Side-chain substitutions in a minibinder against a DUF6314 protein

The target is a DUF6314 domain-containing protein from Dikarya.

Target sequence: MPHPNIPKIFTSLTRHPWTLLRILKSANPHDIQGPLHGTASFTSLPPSTTSTTSSPPKAESLNQTLYTETGTLPTTLGQNLQWKKSYIWRLSPTSNALSVWFVKVAEPDVADYLFHGMEFLDSSGRVHKGEDGVEGGEEEGEGDEEGYVSAPVPPEVSGETVVVTASGNHLCINDMYRTAYAFRIREEDGEVVSWASRHVVRGPKKDQDIVNYYSV

Starting binder sequence: MTSAQLFLAWVENRLAQVDPNDDEEDDEPNATTVIVREPGLDLDVYDYLGGFSRPSLERLRAKLREAIAKQ

Backbone model:
Amino acid sequence: MPHPNIPKIFTSLTRHPWTLLRILKSANPHDIQGPLHGTASFTSLPPSTTSTTSSPPKAESLNQTLYTETGTLPTTLGQNLQWKKSYIWRLSPTSNALSVWFVKVAEPDVADYLFHGMEFLDSSGRVHKGEDGVEGGEEEGEGDEEGYVSAPVPPEVSGETVVVTASGNHLCINDMYRTAYAFRIREEDGEVVSWASRHVVRGPKKDQDIVNYYSV
Amino acid sequence: MTSAQLFLAWVENRLAQVDPNDDEEDDEPNATTVIVREPGLDLDVYDYLGGFSRPSLERLRAKLREAIAKQ
């Protein structure tokens, strides 16, 4: 019965900017590699009205935030080069469905098409207690077969916290994106105090593992 | 050398290392913007998340060359 408080997560992410550390690994040694530093923020947008696919279809008003990250490229590429990327996160207030959308290049505050929906898991990120006589084995093959990846550990924060995880998978033409999220929730007030994401991209020309850590 | 000229050199070096016959576009259609902190230069970069396709690198090279020539 207990579900993650998805609306609280959505709102909590907008409270302040996040310090971003990105660990970028690519099988191609000529790609940009290693740590990248930046900032991410969520800015409220007007709600978006969409039609459901139910029968009969009906309009649904989705709460939206514009996720924006900016950071500094490695100095080996040049001094003072920055990157900027945006996505739109949408929350259905009726179903608590949370989704991430690509934005239009020319209109970066307008959603273009779905990147993935978030599927929240029951695992809280608490360390597996060693069950008496039972190993905490991972079903590695099944996770790989269904396209799940392990969520990163969000940055540690003092105090009592629990970790809530979610997954998002997306086939983008030829590349499979497997995304995992972990949100560290302060037990006192339910606020997100740190979080992380991981994108594993597998395709004909891409073999990448990208971990993002977000802290205050 | 300016930051735009250094970045162009990196792009040209990257292009020398990719298969010249690989015409496959990046799958992610939304560009990451690379911002050069020289006045008048904001450059679109296609698919920053771990790699540039050869077509994206060629478009970036063309944009960088054009912007530098106008400085």

Every structure and outcome described here is computed, and none rests on a binding measurement.

1. D27R is computed to be neutral against the starting design, which remains the template, meaning the best design so far. In a binder loop, D27 lies along target residues C172 to D175 and hydrogen bonds to the backbone of N174 and D175. Arginine touches only the target's I173. Relief of the repulsion between D27 and the target's D175 may offset the lost bonds.

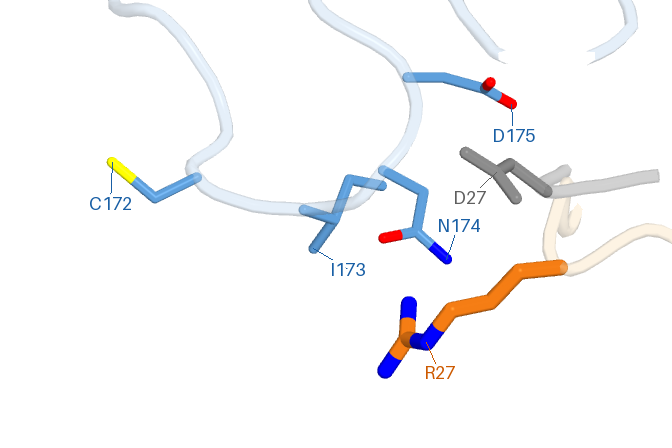
D27R beside target residues C172, I173, N174 and D175, with the old side chain in gray, the new one in orange and the target's residues in blue. Throughout, dashed lines are the polar contacts of just the one model drawn; the discussion ignores those that don't recur across predictions.

2. R14K, in the binder's first helix, is expected to make little difference. Lysine loses arginine's hydrogen bond to the backbone of target H30, but still rests against that residue and keeps the salt bridge to target D31. A positive charge on a long side chain seems sufficient here.

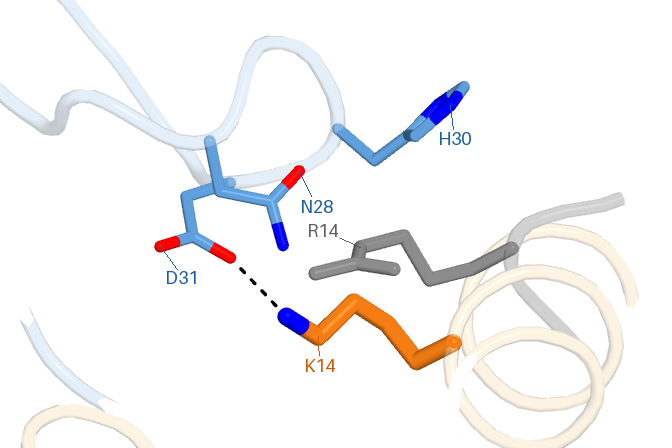
R14K with target residues N28, H30 and D31.

3. W10Y comes out as neutral. On the same helix, tryptophan covers the target's hydrophobic I32 and L77. The smaller tyrosine keeps L77, gives up I32 and hydrogen bonds to the backbone of target H30, apparently an even trade.

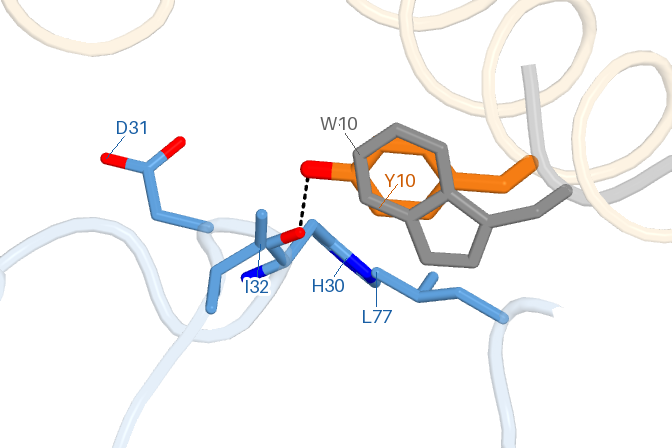
W10Y among target residues H30, D31, I32 and L77.

4. S3G/Q17I is expected neither to help nor to hurt. Glycine drops serine's hydrogen bond to the backbone of target Q79, while isoleucine stays against target H30 without glutamine's hydrogen bond. Both polar contacts from the helix look dispensable, at least when removed together.

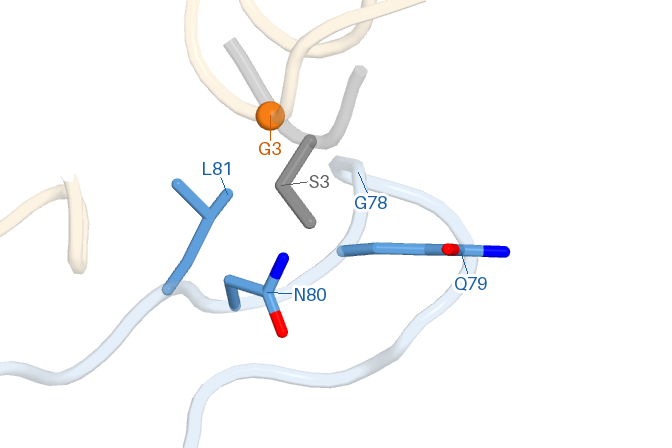
S3G near target residues G78, Q79, N80 and L81.

5. R37S leaves the prediction essentially unchanged. From the binder's first strand, arginine lies against the target's N80 and Q82 and hydrogen bonds to the latter, whereas serine hardly reaches N80. Surface polar contacts compete with water, which may be why these count for little.

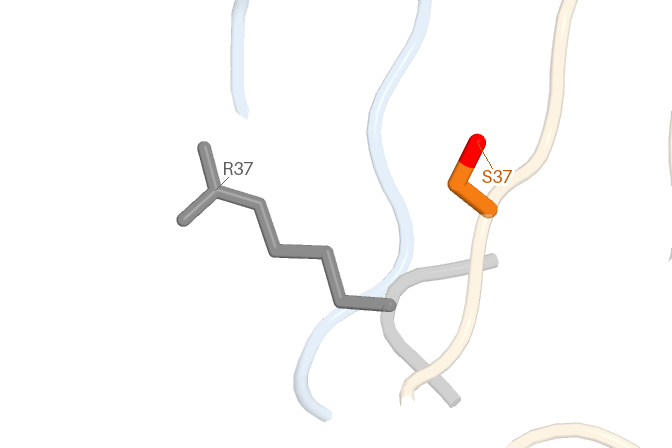
R37S, with the old binder overlaid on the new pose and no target residue near enough to draw.

6. F7V/R14M is computed to be unfavorable. In the template's helix, F7 sits against the target's L77 and L81, and R14 pairs with target D31. The variant cannot be placed reliably on the target, so its contacts are unknown. Losing the aromatic ring, the positive charge or both could be responsible.

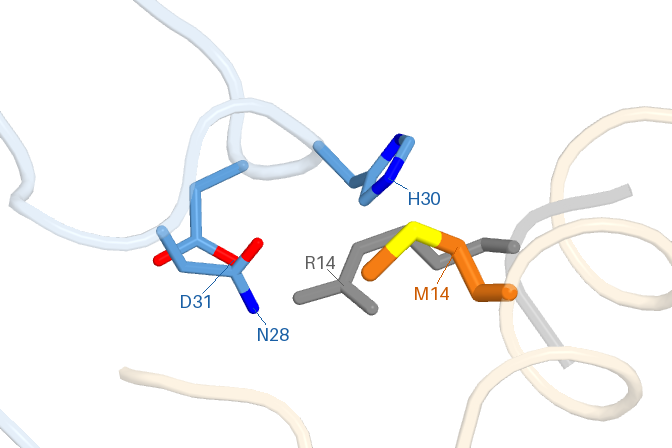
R14M with target residues N28, H30 and D31.

7. For T33W, the computed effect is neutral. This position on the binder's first strand forms a backbone hydrogen bond with K84 on a target strand. Tryptophan preserves that bond and adds packing against the target's K84 and P108, suggesting that the backbone pairing matters more than the extra surface.

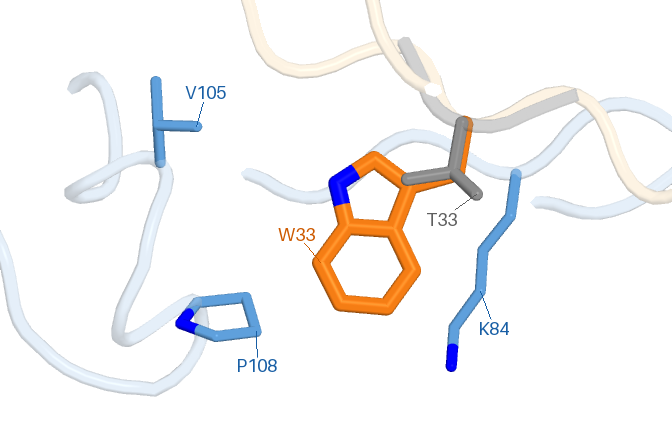
T33W beside target residues K84, V105 and P108.

8. L6E/L49M is expected to help, and this variant becomes the template. On the helix, glutamate keeps leucine's contact with target G78 and adds a hydrogen bond to the backbone of target Q79. At position 49, on the binder's second strand, neither side chain contacts the target consistently in this comparison. The new bond is the visible change, but this variant alone cannot show which substitution matters.

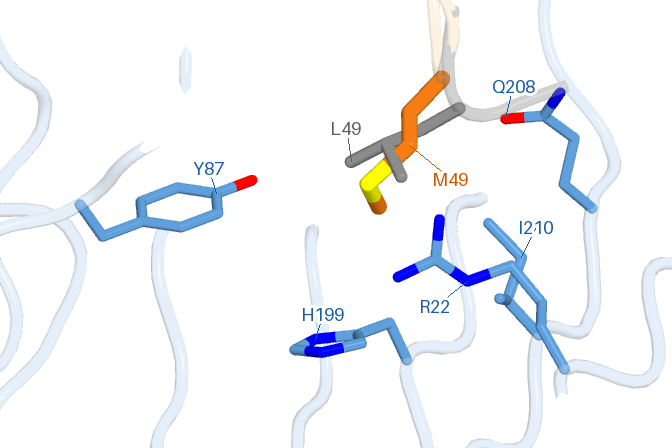
L49M with target residues R22, Y87, H199, Q208 and I210.

9. D47L is computed to be favorable and is carried forward. The template's aspartate, on the second strand, has no stable partner on the target, while leucine grazes the target's I32, L73 and L77. Removing a charge near these hydrophobic residues is a plausible benefit. The binder's loop also gains contacts: P29 with the target's K85 and F102, and N30 with its Y177.

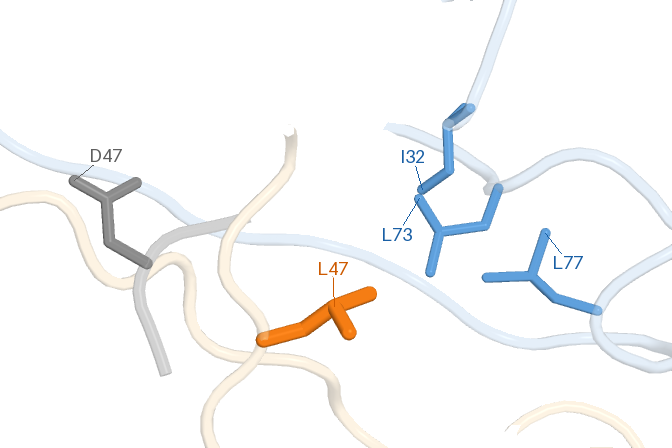
D47L near target residues I32, L73 and L77, with the old binder overlaid on the new pose.

10. W10I/Y46V is expected to hurt badly. Isoleucine still meets target L77, but valine on the second strand loses tyrosine's contact with target V105. The binder's helix also loses the backbone bond from F7 to target L77 and the salt bridge from R14 to target D31. Smaller, beta-branched side chains may seat the binder less well than the aromatics do, though the two effects cannot be separated.

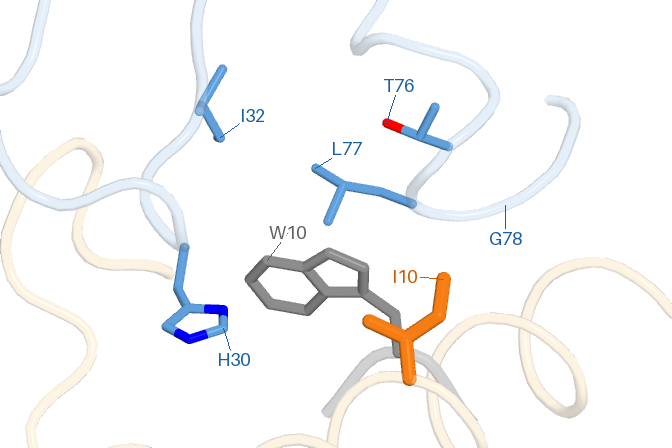
W10I among target residues H30, I32, T76, L77 and G78.

11. The computed effect of I35P is unfavorable. The binder's I35 pairs its backbone with that of target Q82, and proline loses this bond, leaving only a glancing contact. The neighboring V36 also comes away from target L81. Proline has no amide hydrogen and restricts backbone geometry, so it probably disrupts the strand pairing.

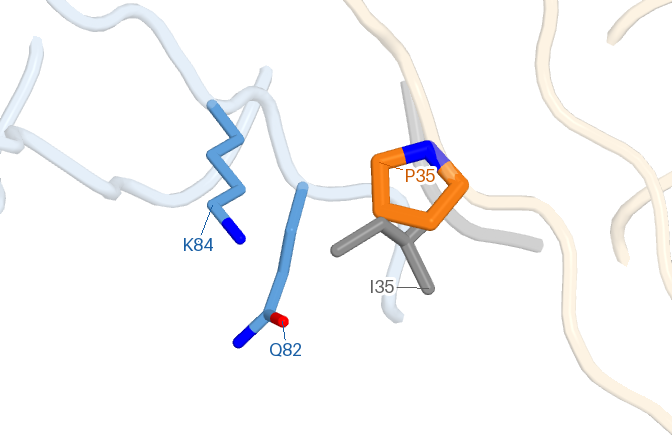
I35P opposite target residues Q82 and K84.

12. F7L/P29W is computed to be strongly unfavorable. Leucine retains the helix's backbone bond to target L77 and its contact with L81. In the loop, tryptophan abandons proline's target partners K85, F102 and Y113 for a largely hydrophobic patch including Y87, F115 and Y177. That rearrangement may be the cost, although a contribution from F7L cannot be excluded.

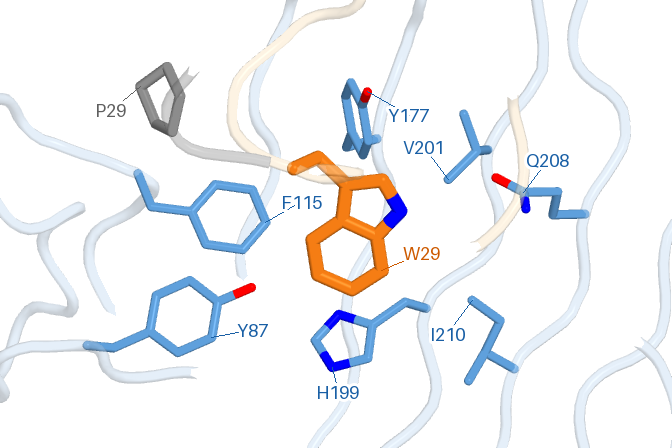
P29W with target residues including Y87, F115, Y177 and H199, with the old binder overlaid on the new pose.

13. With A31Q, no real change is expected. This binder loop residue hydrogen bonds to target K85 through its backbone, as either alanine or glutamine, and the longer side chain finds no additional partner.

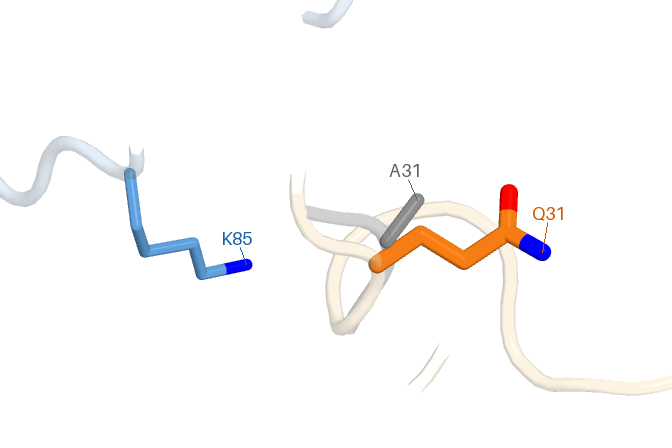
A31Q next to target residue K85.

14. F52P is expected to help, and it joins the template. In the loop after the binder's second strand, phenylalanine rests on target I32, whereas proline only brushes target D31. These contacts do not explain the gain. Proline might hold the loop in a useful shape, but that is conjecture.

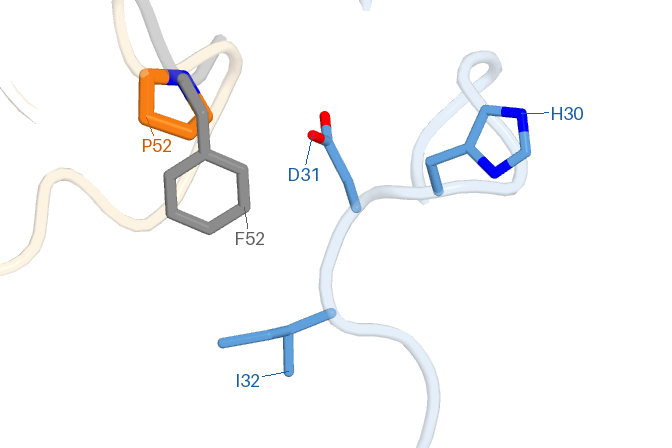
F52P near target residues H30, D31 and I32.

15. V36I is computed to be neutral. Both side chains reach from the binder's first strand to target L81, and the adjacent I35 picks up a contact with target K84. Valine and isoleucine are both hydrophobic and well suited to strands, which probably makes them interchangeable here.

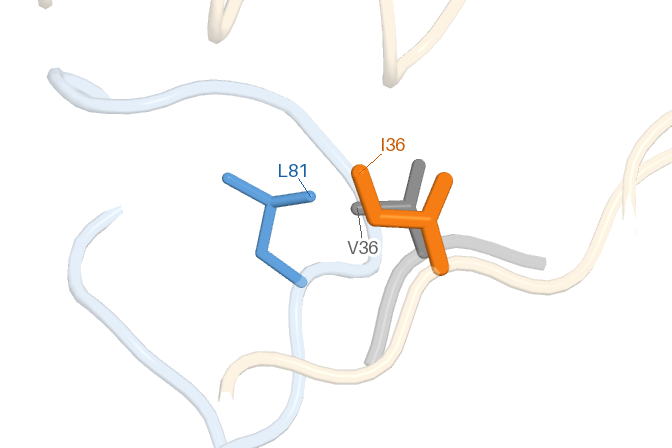
V36I against target residue L81.

16. E6L, which restores the starting residue, is expected to have little effect, and the template keeps E6. Leucine stays against target G78 but loses the hydrogen bond to the backbone of target Q79. That bond therefore seems to add little, pointing to L49M as the likelier source of the gain in variant 8. The binder's M49 now lies against the target's I32 and L73, though intervening substitutions make the inference tentative.

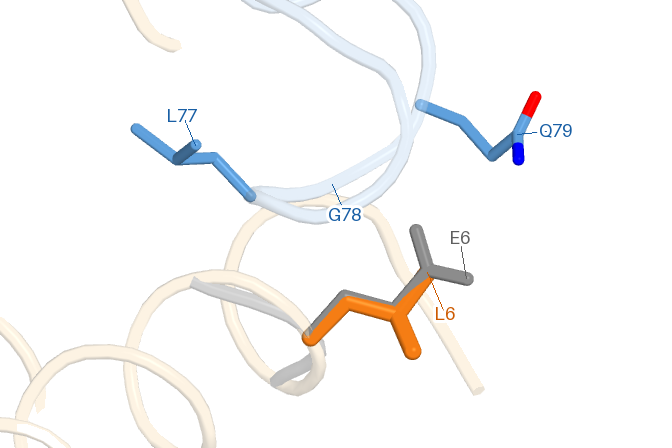
E6L beside target residues L77, G78 and Q79.

17. V34Y is computed to be unfavorable by a wide margin. Valine on the binder's first strand fits against target L73. Tyrosine instead lies against the target's W83 and K85 and hydrogen bonds to its R22. The binder shifts, and its loop loses contacts from D27 and P29 to the target's Y113, K85 and F102. The ring is probably too large for the space valine occupies.

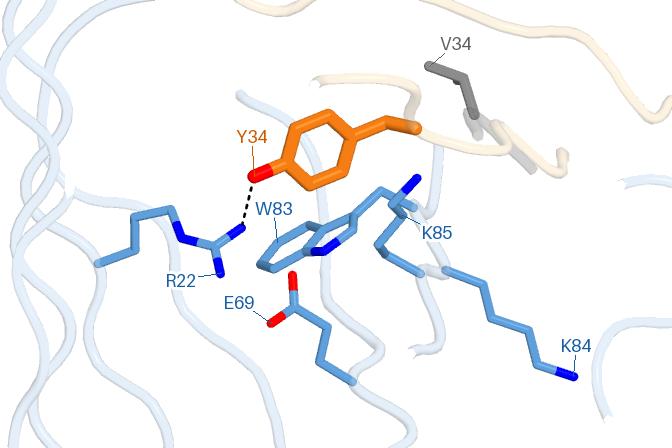
V34Y with target residues R22, E69, W83, K84 and K85, with the old binder overlaid on the new pose.

The best design carries L6E/D47L/L49M/F52P. It is computed to be far more favorable than the start, and its interface is predicted with confidence.

Final binder sequence: MTSAQEFLAWVENRLAQVDPNDDEEDDEPNATTVIVREPGLDLDVYLYMGGPSRPSLERLRAKLREAIAKQ

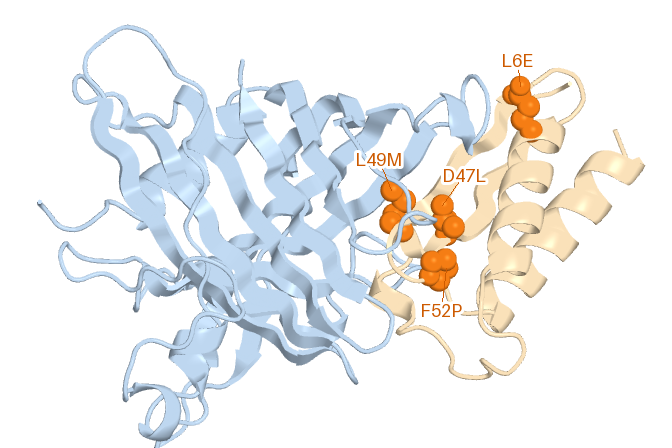
The final complex, with the target in pale blue, the binder in pale orange and the side chains that differ from the start as orange spheres.

The predictions favor a binder strand that pairs with the target's K84 and Q82 through the backbones of positions 33 and 35. Its side chains should be compact and hydrophobic where they meet the target's leucines: valine at 34 against L73, and valine or isoleucine at 36 against L81. On the helix, the favored pattern is F7 and an aromatic residue at 10 against the target's L81 and L77, with a positive charge at 14 facing its D31.

Elsewhere, the best prediction keeps binder P29 against the target's F102 and Y113, and Y46 against its V105. It also has leucine in place of aspartate at 47, methionine at 49 and proline at 52. Binder positions 3, 6, 17, 27, 31 and 37, and the side chain at 33, appear tolerant of the substitutions tried.

The predictions argue against proline at 35 and a bulky ring at 34. They also disfavor F7V/R14M, W10I/Y46V and F7L/P29W, although the evidence in each case applies only to the pair.